Mutating a nanobody against the C-terminal domain of a TcpQ-like protein

This site asks a binder to satisfy several kinds of chemistry at once. A helix and its neighboring strands and loops present nonpolar side chains that favor burial, backbone groups that need hydrogen-bond partners, and charged residues that are costly to pull out of water. The target is a toxin co-regulated pilus biosynthesis protein Q C-terminal domain-containing protein from Oxalobacteraceae, and the binder is a 120-residue nanobody. All structures and binding effects here are computed estimates that only experiments could confirm.

Target sequence: MPPAPVKAAPPPLPTWEILPRDRSVRTALERWTASAGWQLSWELAVDYPVVARTSISGTFETAVEAVAQSLERAEVPVKAVMYRGNRVLRIVAKGSE

Starting nanobody: QVQLVESGGGLVQPGGSLRLSCAASGFTFSNYAMSWVRQAPGEGFEWVSSILPNGVTLDGDSAKGRFTTSRDDAKNTLYLQMSNLQPEDTGVYYCATSRIAPPYGEVDSWGQGTQVTVSS

The two are predicted to dock like this:
């Protein structure tokens, strides 16, 4: 196993990682959506750097909302809009919907 | 004025546990992401974890699997439950808040810190 060790316990929730090699939040979410079978629509004019490895435990939806909420007080506040029917995630400025 | 006061540090043996607390005042605690940051002797600062207003945590490598961050908005208190402590966990642990939580930005306000010493 060349990536991180597989956990043996039956975890109730998966782990979503943000990695320094993603370099930005947009790139991390592109990787998450690809692995979850979702499509990403990044509708912000700005992006956010990643400076540390981060783990979030939860569903895909919980992890995405955590990212959006962690940026809620940024200069351009972030909102995640999820369309479960066709599996599209939109990342928009808070207040644009 | 923002005040963050950490407590609960001390001396423990390897494998031991500690629970840190951070009493917060001077801002609307329930609206802010809160973080734990630590500094080992002679080292830079290391982000440990953050907890969002909705209770979801973002964990750094040091917290993964061993530390649990929680908050009690009614008491304006942030907690860090540490388990299986090792000598490399020795350092000063700071309660912090910021406009943008790590890993995306830097901490804006810090407490004075509480010393944790894990003696082998």
């Amino acid at each position: 196993m060349p990536p991180a060790p597989v956990k043996a316990a039956p975890p109730p929730l998966p782990t979503w990682e943000i990695l320094p090699r993603d370099r930005s939040v947009r790139t991390a979410l592109e990787r998450w959506t690809a692995s979850a079978g979702w499509q990403l629509s990044w509708e912000l004019a700005v992006d956010y750097p990643v400076v540390a490895r981060t783990s979030i435990s939860g569903t895909f939806e919980t992890a995405v909302e955590a990212v959006a909420q962690s940026l809620e007080r940024a200069e351009v506040p972030v909102k995640a809009v999820m369309y479960r029917g066709n599996r599209v995630l939109r990342i928009v400025a808070k207040g644009s919907e | 004025q923002v005040q963050l006061v950490e407590s609960g540090g001390g001396l423990v043996q390897p494998g031991g546990s500690l629970r840190l607390s951070c009493a917060a005042s001077g801002f609307t605690f329930s609206n802010y992401a809160m973080s734990w940051v630590r500094q080992a002797p002679g080292e830079g600062f290391e982000w440990v974890s953050s907890i969002l207003p909705n209770g979801v945590t973002l964990d750094g490598d040091s917290a993964k699997g061993r530390f649990t961050t929680s908050r009690d908005d009614a008491k304006n208190t942030l907690y860090l439950q540490m388990s299986n402590l090792q000598p490399e966990d020795t350092g000063v642990y700071y309660c912090a808040t910021s406009r943008i939580a790590p890993p995306y930005g830097e901490v804006d306000s810090w407490g004075q810190g509480t010393q944790v010493t894990v003696s082998s």

Residues are numbered sequentially along each chain, not by an antibody scheme. The nanobody's CDR2 loop spans the target's helix around Ala66 and its strand around Ser55, while CDR1 lies by target Arg73 and CDR3 reaches from Ala74 to Val51. Each mutant is built on and compared with the incumbent, the strongest predicted binder up to that point, initially the starting design.

Leu58Val is predicted to weaken binding sharply. Binder Leu58, in CDR2, rests against Thr54 and Ile56 of the target strand. Valine is shorter and branches closer to the backbone, so it may fail to reach across that surface. The mutant cannot be placed reliably on the target, which leaves this an inference.

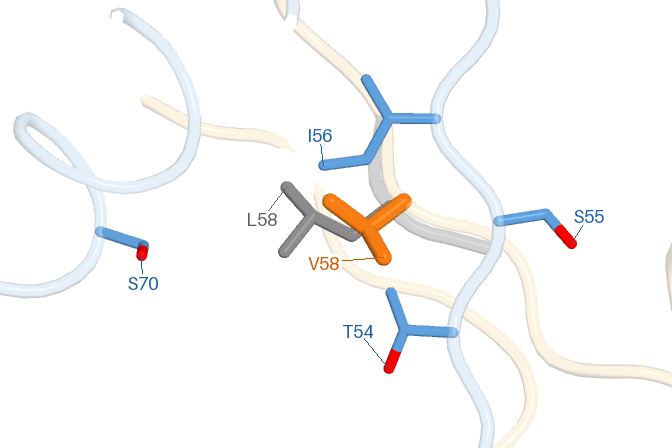
Leu58Val, overlaid on the incumbent's pose, near target Thr54, Ser55, Ile56 and Ser70, with the old side chain gray, the new one orange and target residues blue. Throughout, dashed lines are the polar contacts of just the one model drawn; the description keeps to bonds found in a majority of the models.

With Leu58Gly/Pro103Gly, predicted binding is much weaker. Binder Pro103, in CDR3, touches target Ala52 and Thr54 and forms a backbone hydrogen bond with Val51. Two glycines remove nonpolar surface and add flexibility, and no dependable complex emerges. Their separate shares of the loss are unknown.

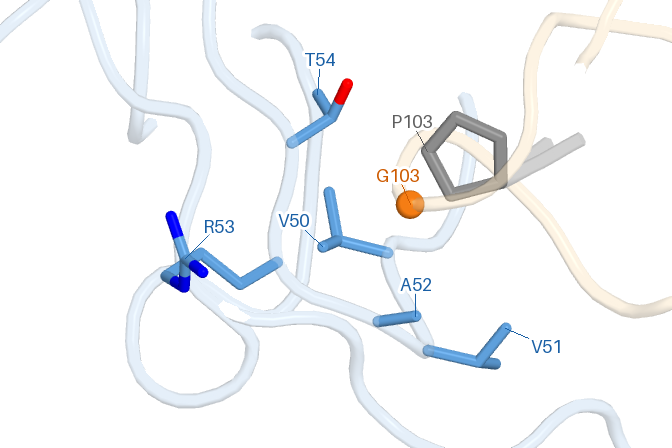
Pro103Gly with target Val50, Val51, Ala52, Arg53 and Thr54.

Asp59Thr is expected to reduce affinity greatly. Binder Asp59, in CDR2, hydrogen-bonds to target Ser55 backbone to backbone. Threonine has the same backbone groups, so that contact does not explain the result, and the mutant's position on the target is uncertain.

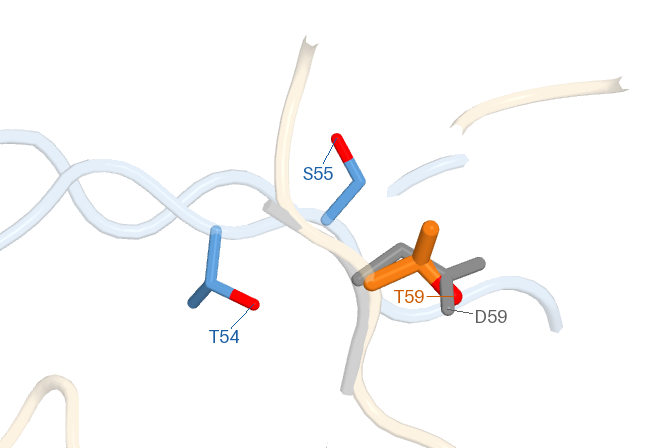
Asp59Thr beside target Thr54 and Ser55.

Predicted binding falls steeply for Asn54Phe. Binder Asn54, in CDR2, lies against Gln69 on the target helix and hydrogen-bonds to it. A bulky ring with no polar group may suit this polar patch poorly, though there is no trustworthy structure of the mutant complex to check.

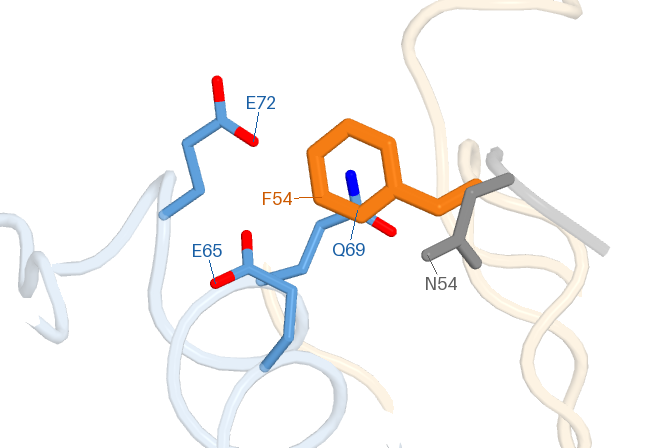
Asn54Phe, superimposed on the incumbent's pose, with target Glu65, Gln69 and Glu72.

Thr57Phe/Tyr104Leu is predicted to weaken binding severely. Binder Thr57, in CDR2, only grazes target Ser55 and Ile56, whereas Tyr104, in CDR3, nestles among Ile18, Val25, Ser70 and Leu71. Leucine might fill that largely nonpolar pocket less well than a ring does. However, the binding mode is unresolved, and the new phenylalanine could also be responsible.

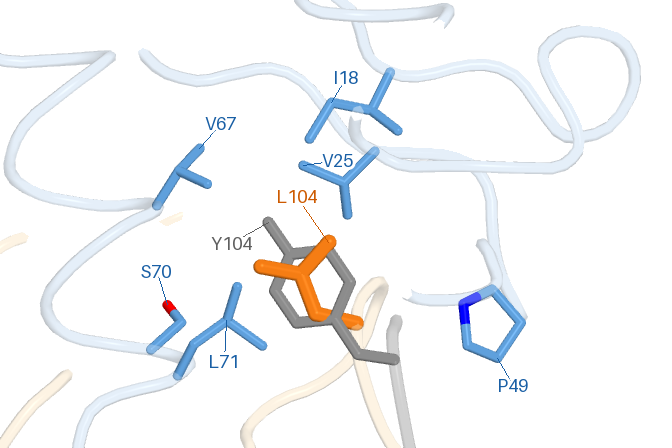
Tyr104Leu among target Ile18, Val25, Pro49, Val67, Ser70 and Leu71.

Asn31Lys leaves predicted binding essentially unchanged. This CDR1 position uses its backbone to hydrogen-bond with target Arg73, and lysine keeps that bond, which probably explains why the exchange matters so little. The starting design remains the incumbent.

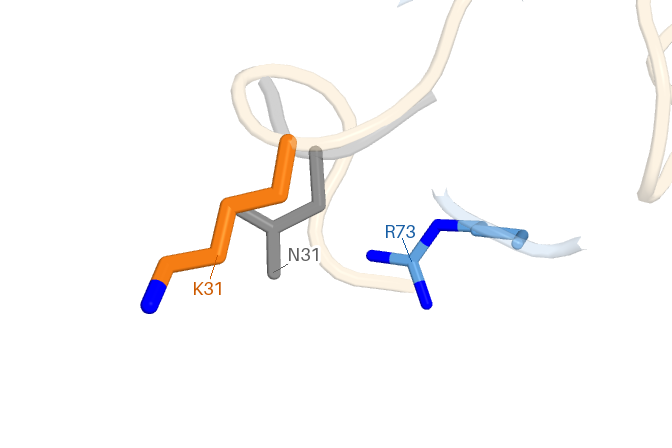
Asn31Lys next to target Arg73.

Arg99Leu is expected to reduce affinity. Binder Arg99, in CDR3, has only glancing contact with target Ser70 and Arg73, yet without it the nanobody finds no well-defined position. Such light contacts do not readily account for the loss.

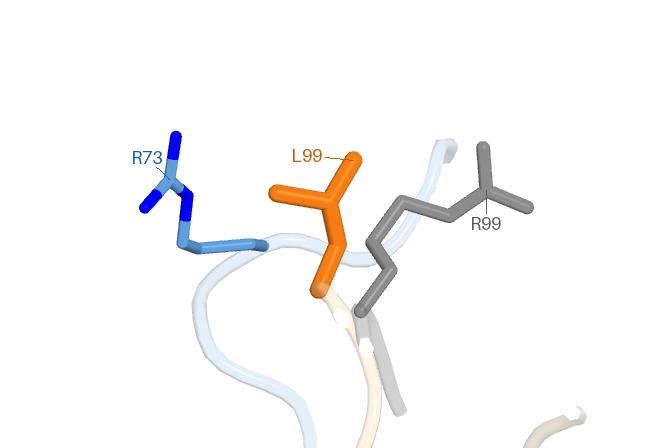
Arg99Leu and target Arg73.

For Leu58Arg/Ile100Val, predicted binding is weaker. The first mutation brings a charge to where leucine met target Thr54 and Ile56, and the second shortens the CDR3 side chain touching Ala74. Burying a charge against isoleucine seems the likelier cost, but the mutations are not separated and the modelled complex is unreliable.

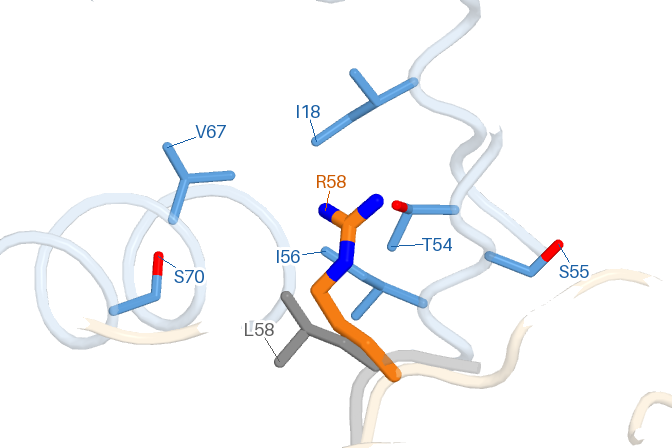
Leu58Arg, placed on the incumbent's pose, with target Ile18, Thr54, Ser55, Ile56, Val67 and Ser70.

Pro103Arg is predicted to weaken binding by a wide margin. A compact ring that restrains the binder's backbone beside target Val51, Ala52 and Thr54 gives way to a long, charged chain. Both the lost restraint and the added bulk could matter, although no credible arrangement of the pair is available to show it.

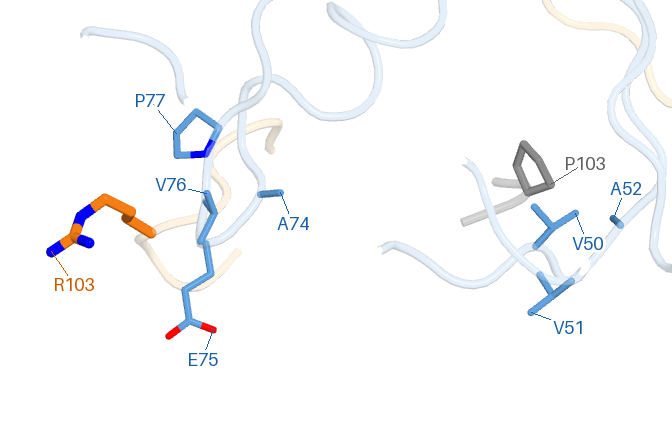
Pro103Arg, overlaid on the incumbent's pose, between target Val50 to Ala52 and Ala74 to Pro77.

Asp59Gln is expected to reduce affinity drastically. Like threonine, glutamine could in principle keep the backbone bond to target Ser55, but the mutant does not settle into a clear binding mode. The contacts again offer no explanation.

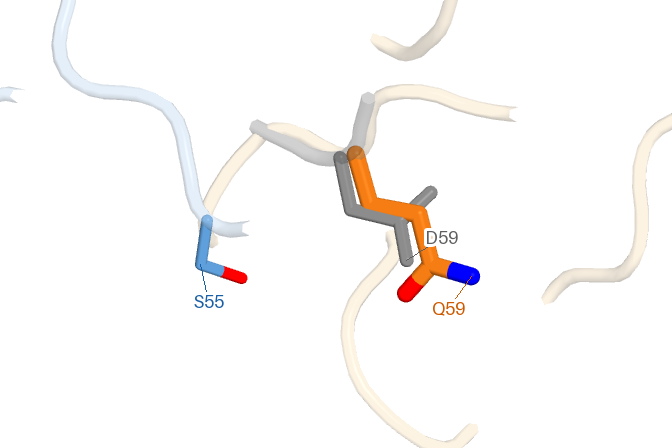
Asp59Gln beside target Ser55.

Asn31Lys/Val56Ile is predicted to strengthen binding. Binder Lys31 retains the backbone bond to target Arg73. In CDR2, Val56 touched Thr62 and Ala66 on the target helix, and isoleucine keeps both while reaching Glu65 as well. Since Asn31Lys alone made no appreciable difference, the gain probably comes from isoleucine's extra carbon covering more of the helix. This mutant becomes the incumbent, and both mutations carry forward.

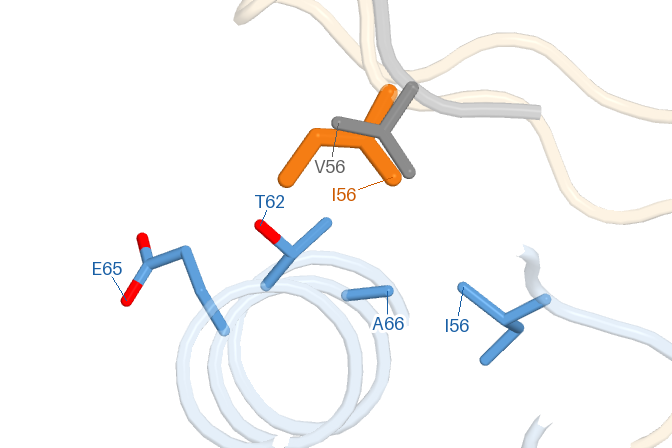
Val56Ile with target Ile56, Thr62, Glu65 and Ala66.

Predicted binding is far weaker with Asp59Tyr/Pro103Val. These mutations alter both binder residues that make backbone bonds along the target's Val51 to Ser55 stretch. Valine is nonpolar but lacks proline's restraint, and tyrosine adds considerable bulk. The resulting complex is too uncertain to interpret, and neither mutation can be singled out.

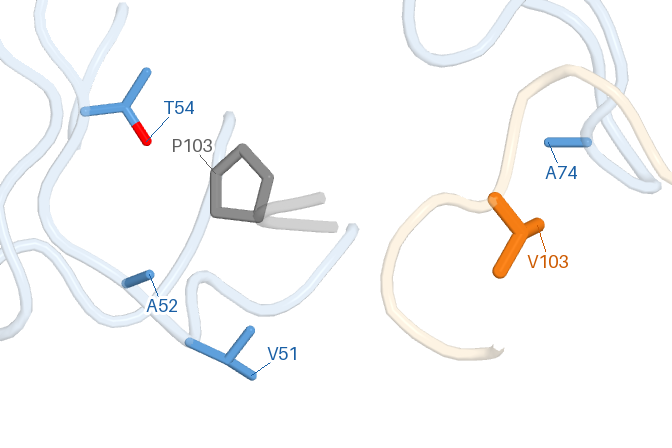
Pro103Val, superimposed on the incumbent's pose, near target Val51, Ala52, Thr54 and Ala74.

Ala101Pro is expected to enhance affinity greatly. Binder Ala101, in CDR3, only brushed target Ser70, while proline sits firmly against it. Other contacts shift too: binder Pro103 and Tyr104 both gain target Val50, Pro103 gives up Ala52 and its backbone bond to Val51, and Leu58 loses Thr54. Proline restricts backbone rotation, so it may hold CDR3 in a shape whose nonpolar fit outweighs those losses. Ala101Pro joins the incumbent.

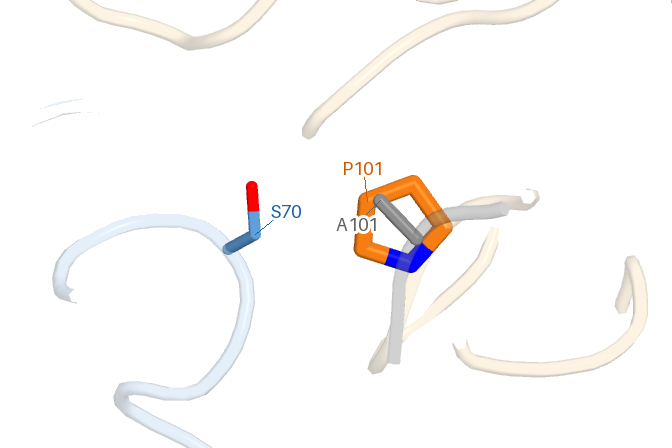
Ala101Pro with target Ser70.

Thr57Trp/Tyr104Asn is predicted to weaken binding. The nanobody adopts a different pose, in which its Trp57 leans on target Asn86 and makes a backbone hydrogen bond with it. Binder Tyr104 had contacted target Val25, Val50, Ser70 and Leu71, but Asn104 merely skims Val81, Tyr83 and Glu97. A small polar amide plausibly cannot anchor CDR3 in the original pocket, though tryptophan may also drive the move.

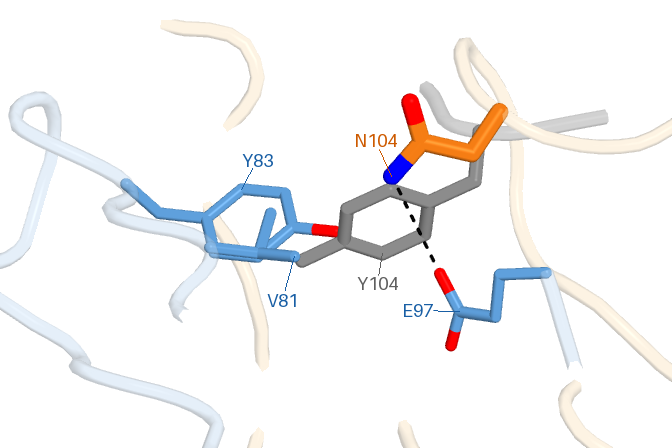
Tyr104Asn, with the earlier binder overlaid on the new pose, near target Val81, Tyr83 and Glu97.

With Leu58Met/Pro103Gly, predicted binding is weaker. Binder Met58 keeps target Ile56 and adds Thr54 and Ser70, and Ile100 gains Leu71. Gly103 trades proline's contacts with Val50 and Thr54 for backbone bonds to Val51 and Ala52. Meanwhile, binder Tyr104 loses Val50 and Ser70, and framework Trp47 loses Ala52. The new contacts apparently fail to make up for a looser CDR3 and a less well-seated ring, but the effects of the two mutations cannot be disentangled.

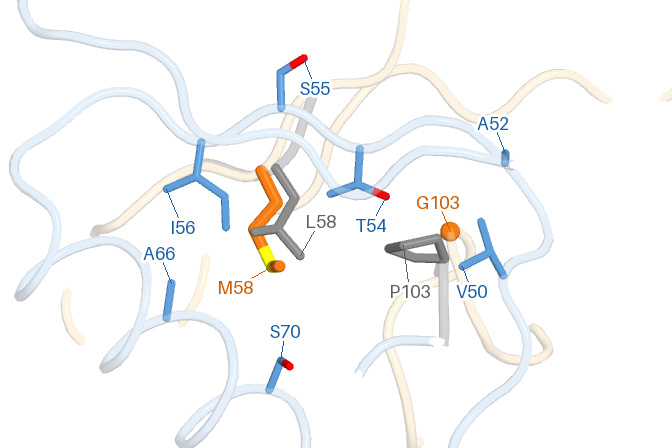
Leu58Met/Pro103Gly with target Val50, Ala52, Thr54, Ser55, Ile56, Ala66 and Ser70.

Asp59Gln/Ile100Val is expected to leave affinity about the same. Binder Gln59 preserves the backbone bond to target Ser55, and Val100 still touches Ala74. Asp59Gln alone carried a large predicted penalty in the starting design, so its effect evidently depends on context. Perhaps the current interface absorbs the change more easily, or Val100 offsets it. Neither mutation is kept.

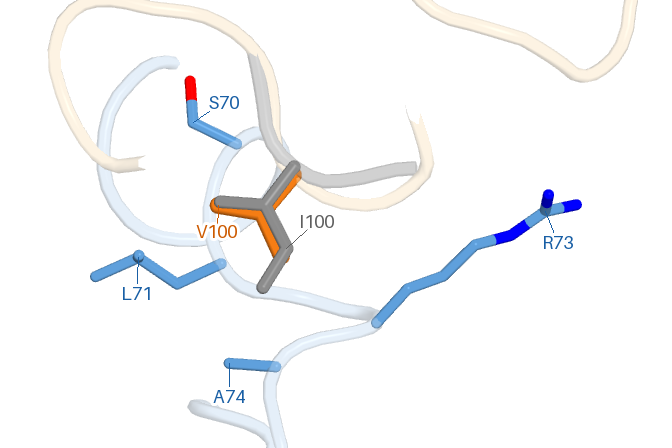
Ile100Val near target Ser70, Leu71, Arg73 and Ala74.

Tyr104Phe is predicted to strengthen binding. Without its hydroxyl, the binder's ring keeps target Val25, Val50, Ser70 and Leu71 and also reaches Ile18 and Val67. Elsewhere, binder Leu58 regains Thr54, while Asn54 loses its hydrogen bond to Gln69. The pocket is mostly hydrocarbon, so phenylalanine probably fits it more closely and avoids the cost of burying a polar group. The mutation is retained.

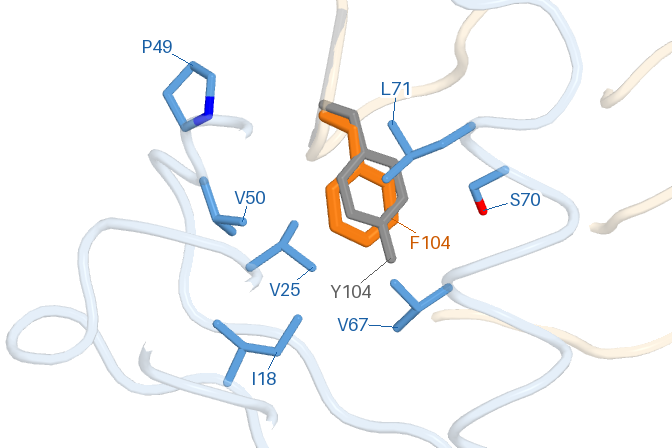
Tyr104Phe among target Ile18, Val25, Pro49, Val50, Val67, Ser70 and Leu71.

The best design overall is Asn31Lys/Val56Ile/Ala101Pro/Tyr104Phe. Its predicted binding is far stronger than that of the starting nanobody, and its interface is modelled with confidence.

Final nanobody: QVQLVESGGGLVQPGGSLRLSCAASGFTFSKYAMSWVRQAPGEGFEWVSSILPNGITLDGDSAKGRFTTSRDDAKNTLYLQMSNLQPEDTGVYYCATSRIPPPFGEVDSWGQGTQVTVSS

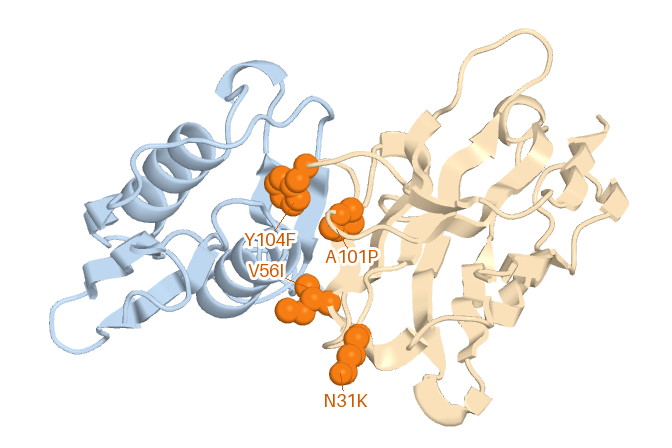
The whole final complex, with the target pale blue, the binder pale orange and the side chains that differ from the start as orange spheres.

Against this target, the predictions favor a nonpolar fit supported by a restrained CDR3. Binder position 104 does best with phenylalanine, in the pocket lined by target Ile18, Val25, Val50, Val67, Ser70 and Leu71. Proline is favored at 101, against Ser70, and at 103, against Val50 and Thr54. In CDR2, isoleucine at 56 covers the target helix at Thr62, Glu65 and Ala66, leucine at 58 meets the strand at Thr54 and Ile56, and asparagine at 54 suits Gln69 better than phenylalanine does.

Around this core, binder Trp47 touches target Ala52 and Thr54, and Leu52 touches Ala66 and Ser70. Framework Asp61 and Lys64 form salt bridges with target Arg53 and Glu17, respectively, though none of these four binder residues was varied. Arg99 appears worth keeping and, in the final model, hydrogen-bonds to the backbone of target Arg73, which binder Tyr32 also contacts. Position 31 accepts asparagine or lysine, and isoleucine or valine at 100 can meet Ala74. Position 59 bonds to Ser55 through its backbone, yet aspartate remains the safest choice there.

The predictions argue against shortening Leu58, putting a bulky ring at 54, or replacing Arg99 with leucine or Pro103 with arginine. With less certainty, because the mutations came in pairs, they also disfavor other replacements of these residues at 58 and 103, large aromatics at 57, and giving up the aromatic ring at 104.